# Nanobody variants against an SCP2 sterol-binding domain

The target was an SCP2 sterol-binding domain-containing protein from Actinomycetota.

Target sequence: MAESVQEFFKELPGRADQSKTAGMNNSYLFDIEGAGQWLVAVEDGTVNVSEGGGDADTTITTSEETMMAVVRGEQNPTTAYMTGKLKIKGDMGAAMKLQKLF

Starting nanobody, numbered sequentially along the chain: QVQLVESGGGLVQPGGSLRLSCAASGFTFSDYNMNWYRQVPGQGLEWVTSILVLGFEFYADSVKGRFTVSRDNPKSTVSLQMNSLKPEDTGVYYCMAFEGFLFGEEHWGQGTQVTVSS

Modelled complex:
């Protein structure tokens, strides 16, 4: 059970289901304030996660508290975005596909 | 038409167990994150647990170690095994299906009553 963003991103590639990510070609930079940055690249359904920054189609900026609440379903991501707790820059269409990674 | 129907609620003594079930129809169940919420008397809606499309399971601190969520995608059901029940677990339990990230769709069931009392 992931209790931190670090644990969540570490476990993510092993949980990825290629049947759900098939056809996805998207990259996401998760900039988690106070915790670090993670680059998540989905290439033809294959999910790769690396620690640290980089260029991505979409950048998600948020706190660790907000990120974990959104991931676990406690915090509605649209509400977090509309209230400024979660900021998104870049390809918004790619951002809408993020659920397929969780 | 979309439907979520909860069942399995009832009256149970403290320390007892219940298993809730939520049957889904009218949408592609395997694409949805599944969530359990509860309405506690005199309080707002409280998130209890979620099981995501990729199988991540998350639990509120108040239920960790006592509740177990599971899903059966072929049968379009999500279940909640509730053990070691306490009076504070009393409430109406709702199943909620969520698809998307931004501006996603929420589908809610009508709820099932769980009462934990001597």
């Amino acid at each position: 059970m992931a209790e931190s963003v670090q644990e969540f991103f570490k476990e993510l590639p092993g949980r990825a289901d290629q049947s759900k990510t098939a056809g996805m070609n998207n990259s996401y930079l998760f900039d988690i304030e106070g915790a670090g940055q993670w680059l998540v690249a989905v290439e033809d359904g294959t999910v790769n996660v690396s620690e640290g920054g980089g260029d991505a189609d979409t950048t998600i900026t948020t706190s660790e508290e907000t990120m974990m609440a959104v991931v676990r379903g406690e915090q509605n991501p649209t509400t977090a975005y509309m209230t400024g707790k979660l900021k998104i820059k870049g390809d918004m269409g790619a951002a809408m596909k993020l659920q397929k990674l969780f | 038409q979309v439907q979520l129907v909860e069942s399995g609620g009832g009256l149970v003594q403290p320390g007892g167990s219940l298993r809730l079930s939520c049957a889904a129809s009218g949408f592609t169940f395997s694409d949805y994150n599944m969530n359990w919420y509860r309405q506690v008397p005199g309080q707002g809606l409280e998130w209890v647990t979620s099981i995501l499309v990729l199988g991540f399971e998350f639990y509120a601190d108040s239920v960790k170690g006592r509740f177990t969520v599971s899903r059966d995608n072929p049968k379009s059901t999500v279940s909640l095994q509730m053990n070691s029940l306490k009076p504070e677990d009393t409430g109406v339990y709702y199943c909620m299906a969520f698809e998307g990230f931004l501006f996603g769709e929420e589908h809610w069931g009508q709820g099932t009553q769980v009462t934990v009392s001597s």

Binding was never measured; all structures and outcomes described here were computed predictions.

## 1. V53I, L54I and F103Y

V53I, L54I and F103Y were together predicted to be damaging relative to the starting design, which remained the reference. The variant could not be docked with confidence. Originally, CDR2 residue V53 lay against target K20, L54 against target A16, D17, L101 and F102, and CDR3 residue F103 against target T78.

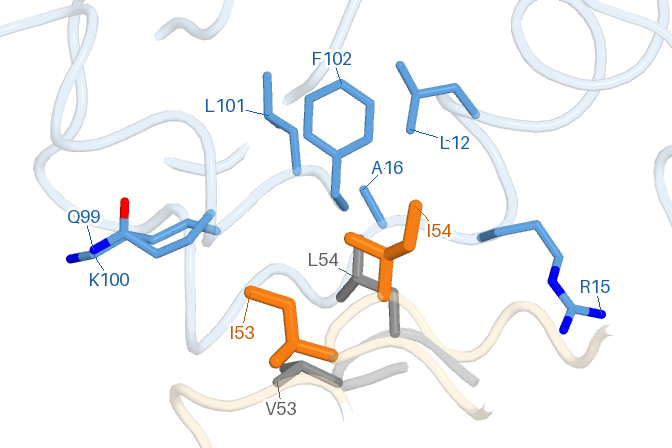
L54I and V53I near target A16, L101 and F102, with old side chains gray, new ones orange and target residues blue. These views use one predicted model apiece and draw its polar contacts as dashes; the text follows the consensus of the predictions, so the two can differ.

## 2. N35V, V53I and G104E

The variant with N35V, V53I and G104E was superior by the score and became the reference. In CDR3, G104 had only grazed target T78, whereas E104 hydrogen-bonded to target N76 and T78 and rested on P77. A carboxylate plausibly suited these polar neighbors, although its effect was not isolated. The swap at position 53 traded target K20 for K100, and V35 made no lasting contact.

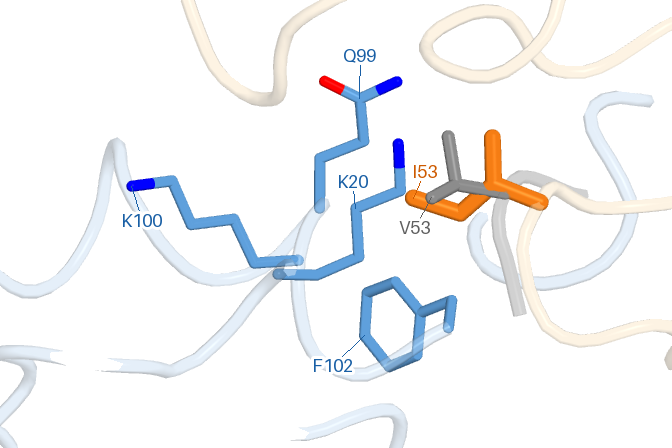
V53I beside target K20, Q99, K100 and F102.

## 3. S30N, S50Q and G55R

Combining S30N, S50Q and G55R was predicted to be severely damaging, and the swaps were discarded. No reliable complex emerged. The three original residues had hydrogen-bonded to target K20, R72 and R15, respectively, and larger side chains may have crowded these sites.

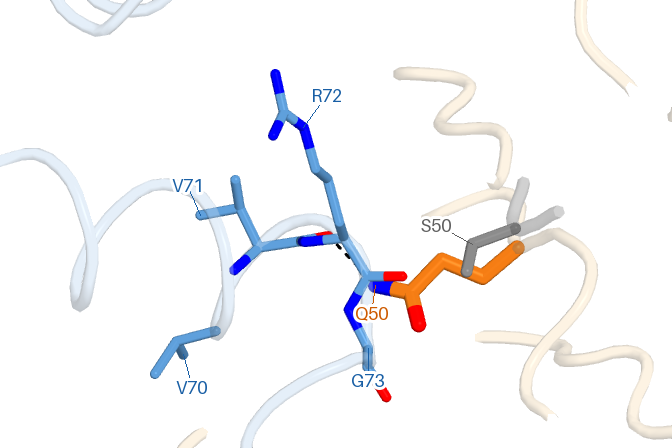
S50Q beside target V70, V71, R72 and G73.

## 4. E57D, F101S and L102E

E57D, F101S and L102E gave a far inferior variant, leaving the reference unchanged. Its binding mode was unresolved. In the reference, CDR3 residue F101 lay among target V70, P77, M96, L98 and F102, and L102 met target Y81 and I88. Serine and glutamate probably matched this hydrophobic surface poorly.

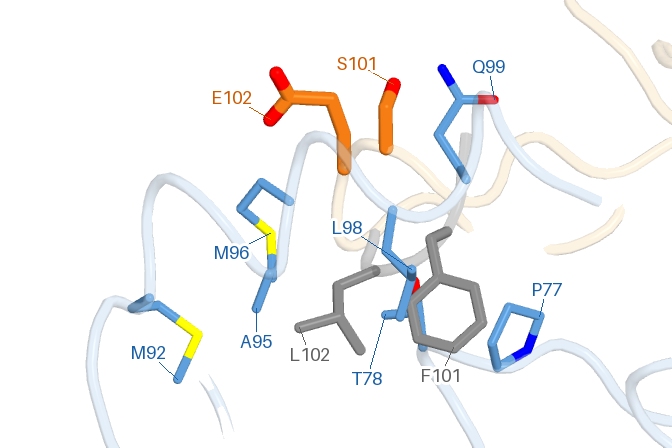
F101S and L102E near target P77, M96 and L98.

## 5. D31G, L54I and F58L

With D31G, L54I and F58L, the design fell far below the reference by the score. Its position on the target was uncertain. The swaps removed the carboxylate paired with target K20 and the ring lying on target A2, M68, V71 and R72. L54I had also appeared in variant 1, suggesting, without proof, that branching near the backbone fitted badly there.

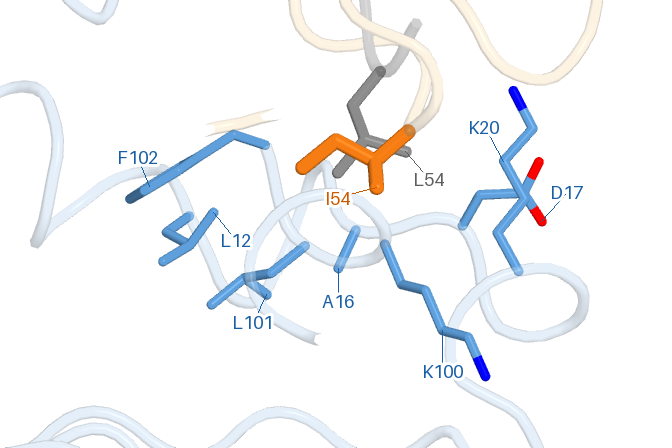
L54I near target D17, L101 and F102.

## 6. F98R and E104P

The pair F98R and E104P was predicted to be advantageous and was carried forward. F98 had rested on target G73, while R98 only brushed G73, Q75 and P77. P104 kept the contact with target P77 but lacked the glutamate's hydrogen bonds. Elsewhere, framework W47 gained a hydrogen bond to the target R72 backbone, but three other hydrogen bonds disappeared. The contacts did not readily explain the gain.

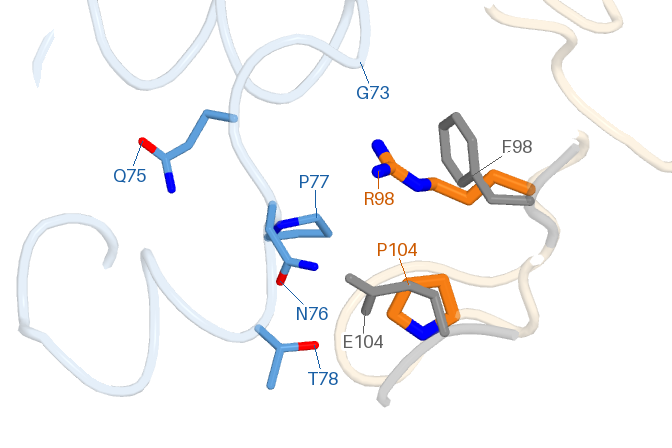
E104P and F98R near target G73, N76, P77 and T78.

## 7. Y59Q and G100Y

Y59Q with G100Y was inferior to the new reference and was not retained. Q59 largely lost the tyrosine's packing against target M1. Y100 kept the backbone hydrogen bond to target Q99 and reached M96, while binder L102 lost its own contact with that methionine. The added ring may therefore have displaced an existing interaction.

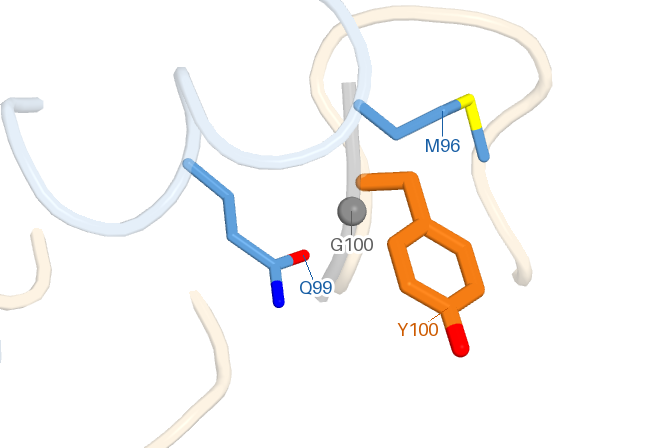
G100Y beside target M96 and Q99.

## 8. S30P, F56W and R98I

A strongly damaging effect was predicted for S30P, F56W and R98I, so the reference stood. P30, which has no backbone NH, lost the hydrogen bond to target K20. W56 reached target F102 but left L12, and binder L54 slipped from target R15 and A16, suggesting that the larger ring disturbed CDR2. I98 gained a backbone hydrogen bond to target Q99.

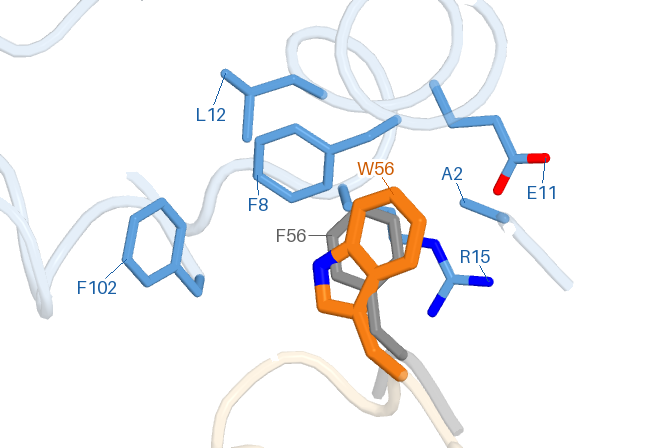
F56W among target F8, E11, L12, R15 and F102.

## 9. L52I, L54Q and F103Y

The score placed L52I, L54Q and F103Y below the reference, which was kept. I52 lost target V71. Q54 hydrogen-bonded to the backbones of target D17 and K100 but gave up R15 and F102. Y103 exchanged packing on target T78 and M82 for a backbone hydrogen bond to T78. The new polar contacts apparently did not repay the lost packing.

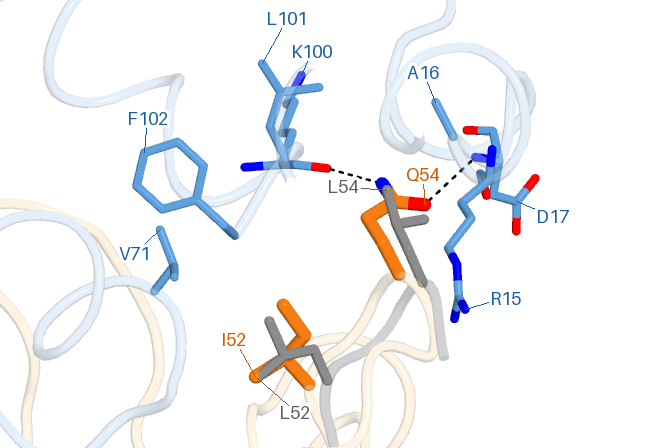
L54Q and L52I near target D17, V71, K100 and F102.

## 10. L54F, G55D and F103N

L54F, G55D and F103N were jointly predicted to be damaging and were dropped. F54 extended to target D17, K20 and K100 but lost F102 and the hydrogen bond to R15. D55 preserved the glycine's backbone bond to target R15. N103 scarcely reached target T78, so losing that aromatic side chain may have contributed.

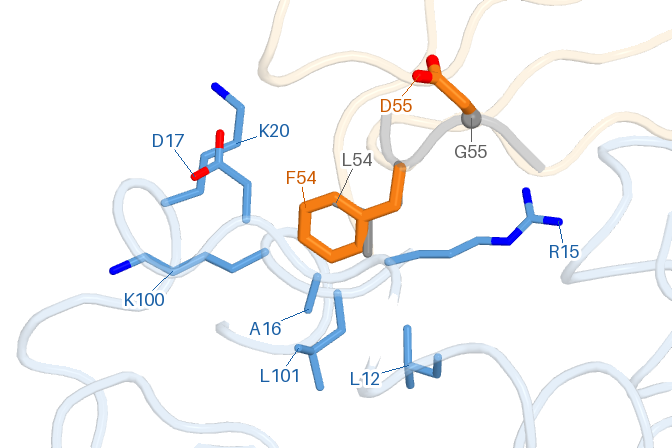
L54F and G55D near target R15, D17, K20 and K100.

## 11. S30T, F56R and F58L

The variant carrying S30T, F56R and F58L was far inferior, and the reference held. No dependable placement was found. Two CDR2 rings were removed at once, including F56, which had been seated against target A2, F8, E11, L12 and R15. Arginine probably replaced that packing poorly and would have brought positive charge near target R15.

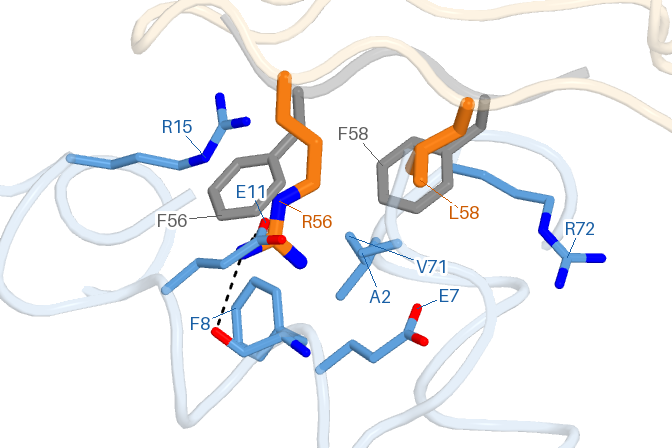
F56R and F58L near target F8, R15, V71 and R72.

## 12. E57D, G100M and L102M

E57D, G100M and L102M were predicted to be highly damaging and were not adopted. The modelled complex was unreliable. Binder L102 had hydrogen-bonded through its backbone to target T78 and packed against Y81, I88 and M96. Flexible methionine may have fitted less well, but G100M or E57D, the latter shared with variant 4, could also have been responsible.

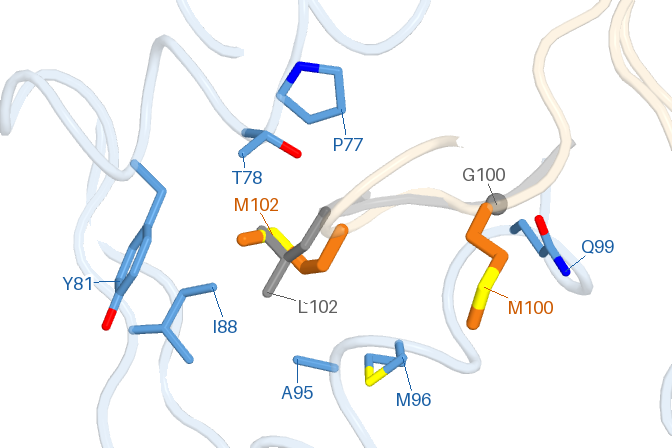
L102M and G100M near target Y81, I88, M96 and Q99.

## 13. G55T and F101P

G55T plus F101P was markedly inferior by the score, leaving the reference in place. The variant had no trustworthy binding geometry. Proline removed the ring that had contacted target V70, L98 and F102 and would have constrained the CDR3 backbone. Threonine may also have hindered the CDR2 conformation that let G55 bond to target R15.

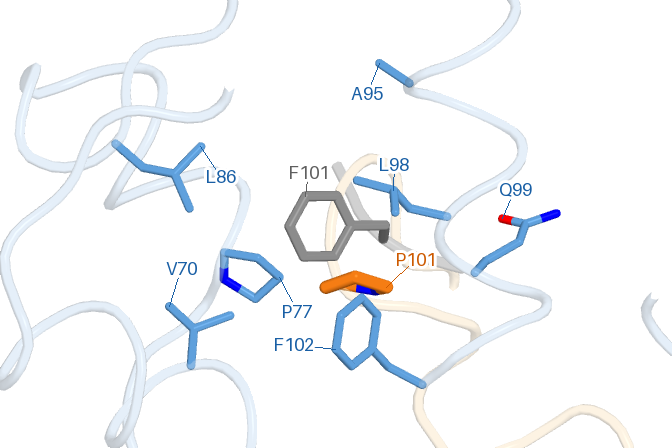
F101P near target V70, L98 and F102.

## 14. N33D, L52D and I53V

For N33D, L52D and I53V, the predicted effect was severely damaging, and none was kept. Docking was inconclusive. Binder N33, L52 and I53 had all touched target F102, N33 only lightly, and L52 also met target V71. Two carboxylates beside this nonpolar patch may have been costly to bury.

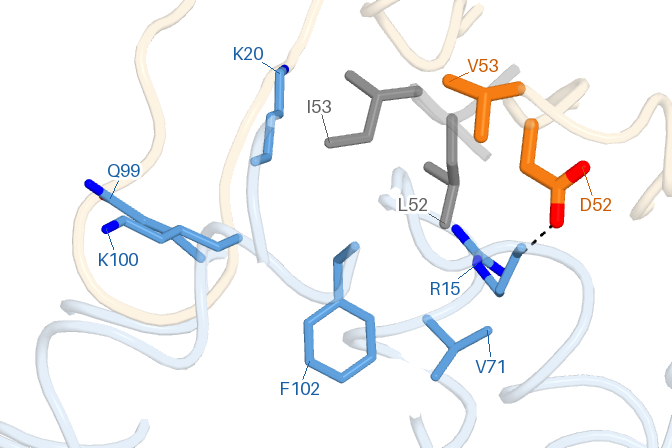
I53V and L52D near target K20, V71 and F102.

## 15. I53W, G55S and F58T

Introducing I53W, G55S and F58T made the design far inferior to the reference, which was retained. No convincing arrangement was obtained. Tryptophan may have been too bulky between target K20 and F102, while threonine probably covered less of target V71 and R72 than F58 had. G55S again added a side chain near target R15.

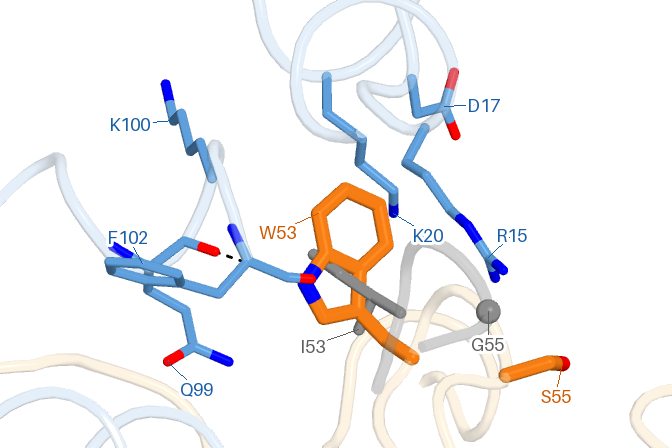
I53W and G55S near target R15, K20 and F102.

## 16. L52I, E99S and F101L

The swaps L52I, E99S and F101L were predicted to be damaging and were set aside. L101 kept the phenylalanine's contacts with target V70, L98 and F102, and position 99 remained peripheral. I52 lost target F102 and barely reached V71, while binder L54 shifted from target A16 and L101 toward F8 and L12. Rearrangement of CDR2 was thus one possible cause.

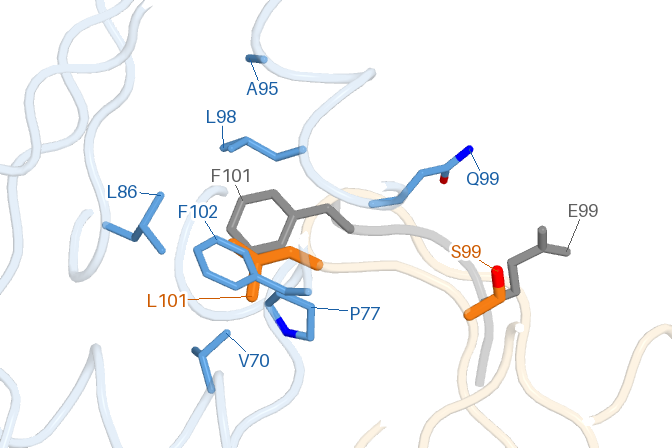
F101L and E99S near target V70, L98, Q99 and F102.

## 17. I53L and E57P

I53L with E57P proved far inferior by the score, so the reference was unchanged. L53 kept target K20 but exchanged F102 for Q99. Position 57 made little contact before or after, yet binder F56 lost target A2 and E11, and L54 lost its hydrogen bond to target R15. Proline may have distorted the adjoining loop.

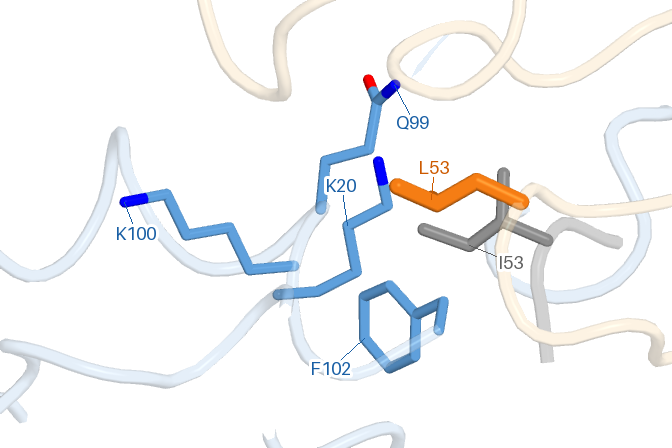
I53L beside target K20, Q99, K100 and F102.

## 18. D31E, L54Y and Y59W

Together, D31E, L54Y and Y59W were predicted to be advantageous, and this variant became the reference. Y54 kept all the leucine's contacts, added target D17, K20 and K100, and hydrogen-bonded to the K100 backbone. A ring bearing a hydroxyl may have suited this partly polar site. E31 traded the salt bridge with target K20 for a backbone bond to target Q99, and W59, like Y59, rested on target M1.

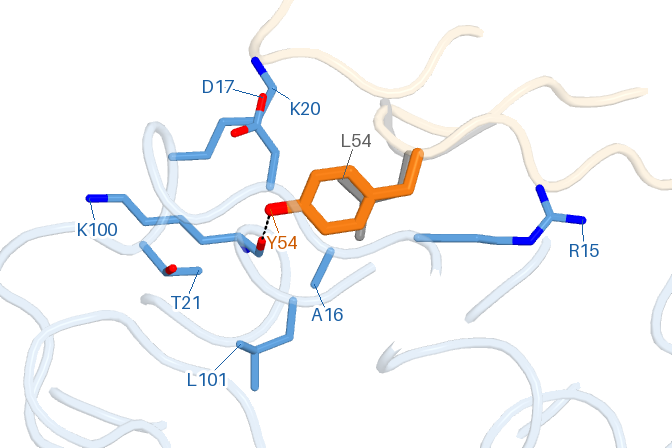
L54Y among target R15, D17, K20, K100 and L101.

## 19. L52N, Y54L and P104E

L52N, Y54L and P104E yielded a variant superior to that reference, and all three were kept. N52 lost most of its packing on target V71 and F102, and L54 retained only target R15, A16 and L101. The restored E104, however, hydrogen-bonded to both the side chain and backbone of target T78, and framework Y37 gained a bond to the target E74 backbone. These gains may have outweighed the reduced CDR2 packing.

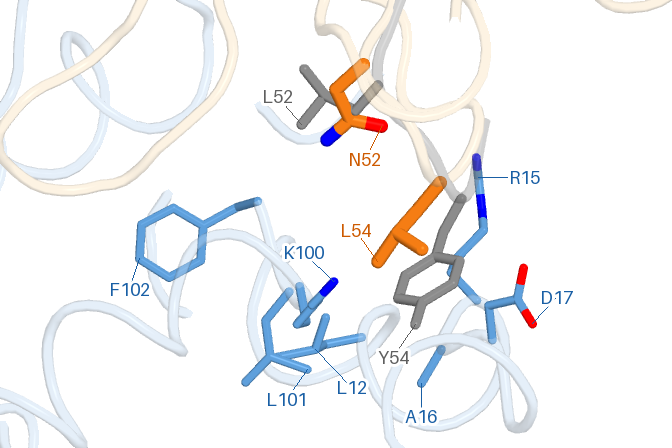
Y54L and L52N near target R15, A16, L101 and F102.

## Final design and target preferences

Variant 19 was the best overall and was far superior to the starting design by the score, with a confidently predicted interface. It carried D31E, N35V, L52N, V53I, Y59W, F98R and G104E.

Final sequence: QVQLVESGGGLVQPGGSLRLSCAASGFTFSEYNMVWYRQVPGQGLEWVTSINILGFEFWADSVKGRFTVSRDNPKSTVSLQMNSLKPEDTGVYYCMAREGFLFEEEHWGQGTQVTVSS

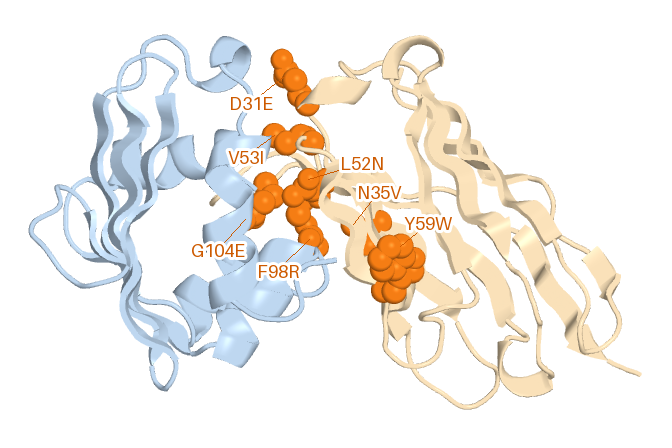
The final complex, with the target pale blue, the binder pale orange and side chains that differ from the start as orange spheres.

Because swaps were always combined, preferences at single positions remained inferences. The predictions favored hydrophobic CDR3 residues: F101 against target P77, M96, L98 and F102, L102 against Y81, I88 and M96, and F103 beside T78 and M96. At the polar edge formed by target G73 to T78, they favored hydrogen-bonding partners such as binder Y37, R98, E104 and E106, although proline also served at 104.

In CDR2, the predictions favored phenylalanine at 56 against target F8, E11, L12 and R15, and at 58 against V71 and R72. They also favored isoleucine at 53, leucine or tyrosine at 54, and an aromatic residue at 59 over target M1. Small residues were preferred at S30, S50, G55 and G100, which hydrogen-bonded to target K20, R72, R15 and, in earlier references, Q99, respectively.

The changes to avoid, as far as the predictions showed, were polar or proline replacements at 101, charge at 102, loss of the rings at 56 or 58, isoleucine at 52 or 54, and any of the tested swaps at 30, 55 or 57.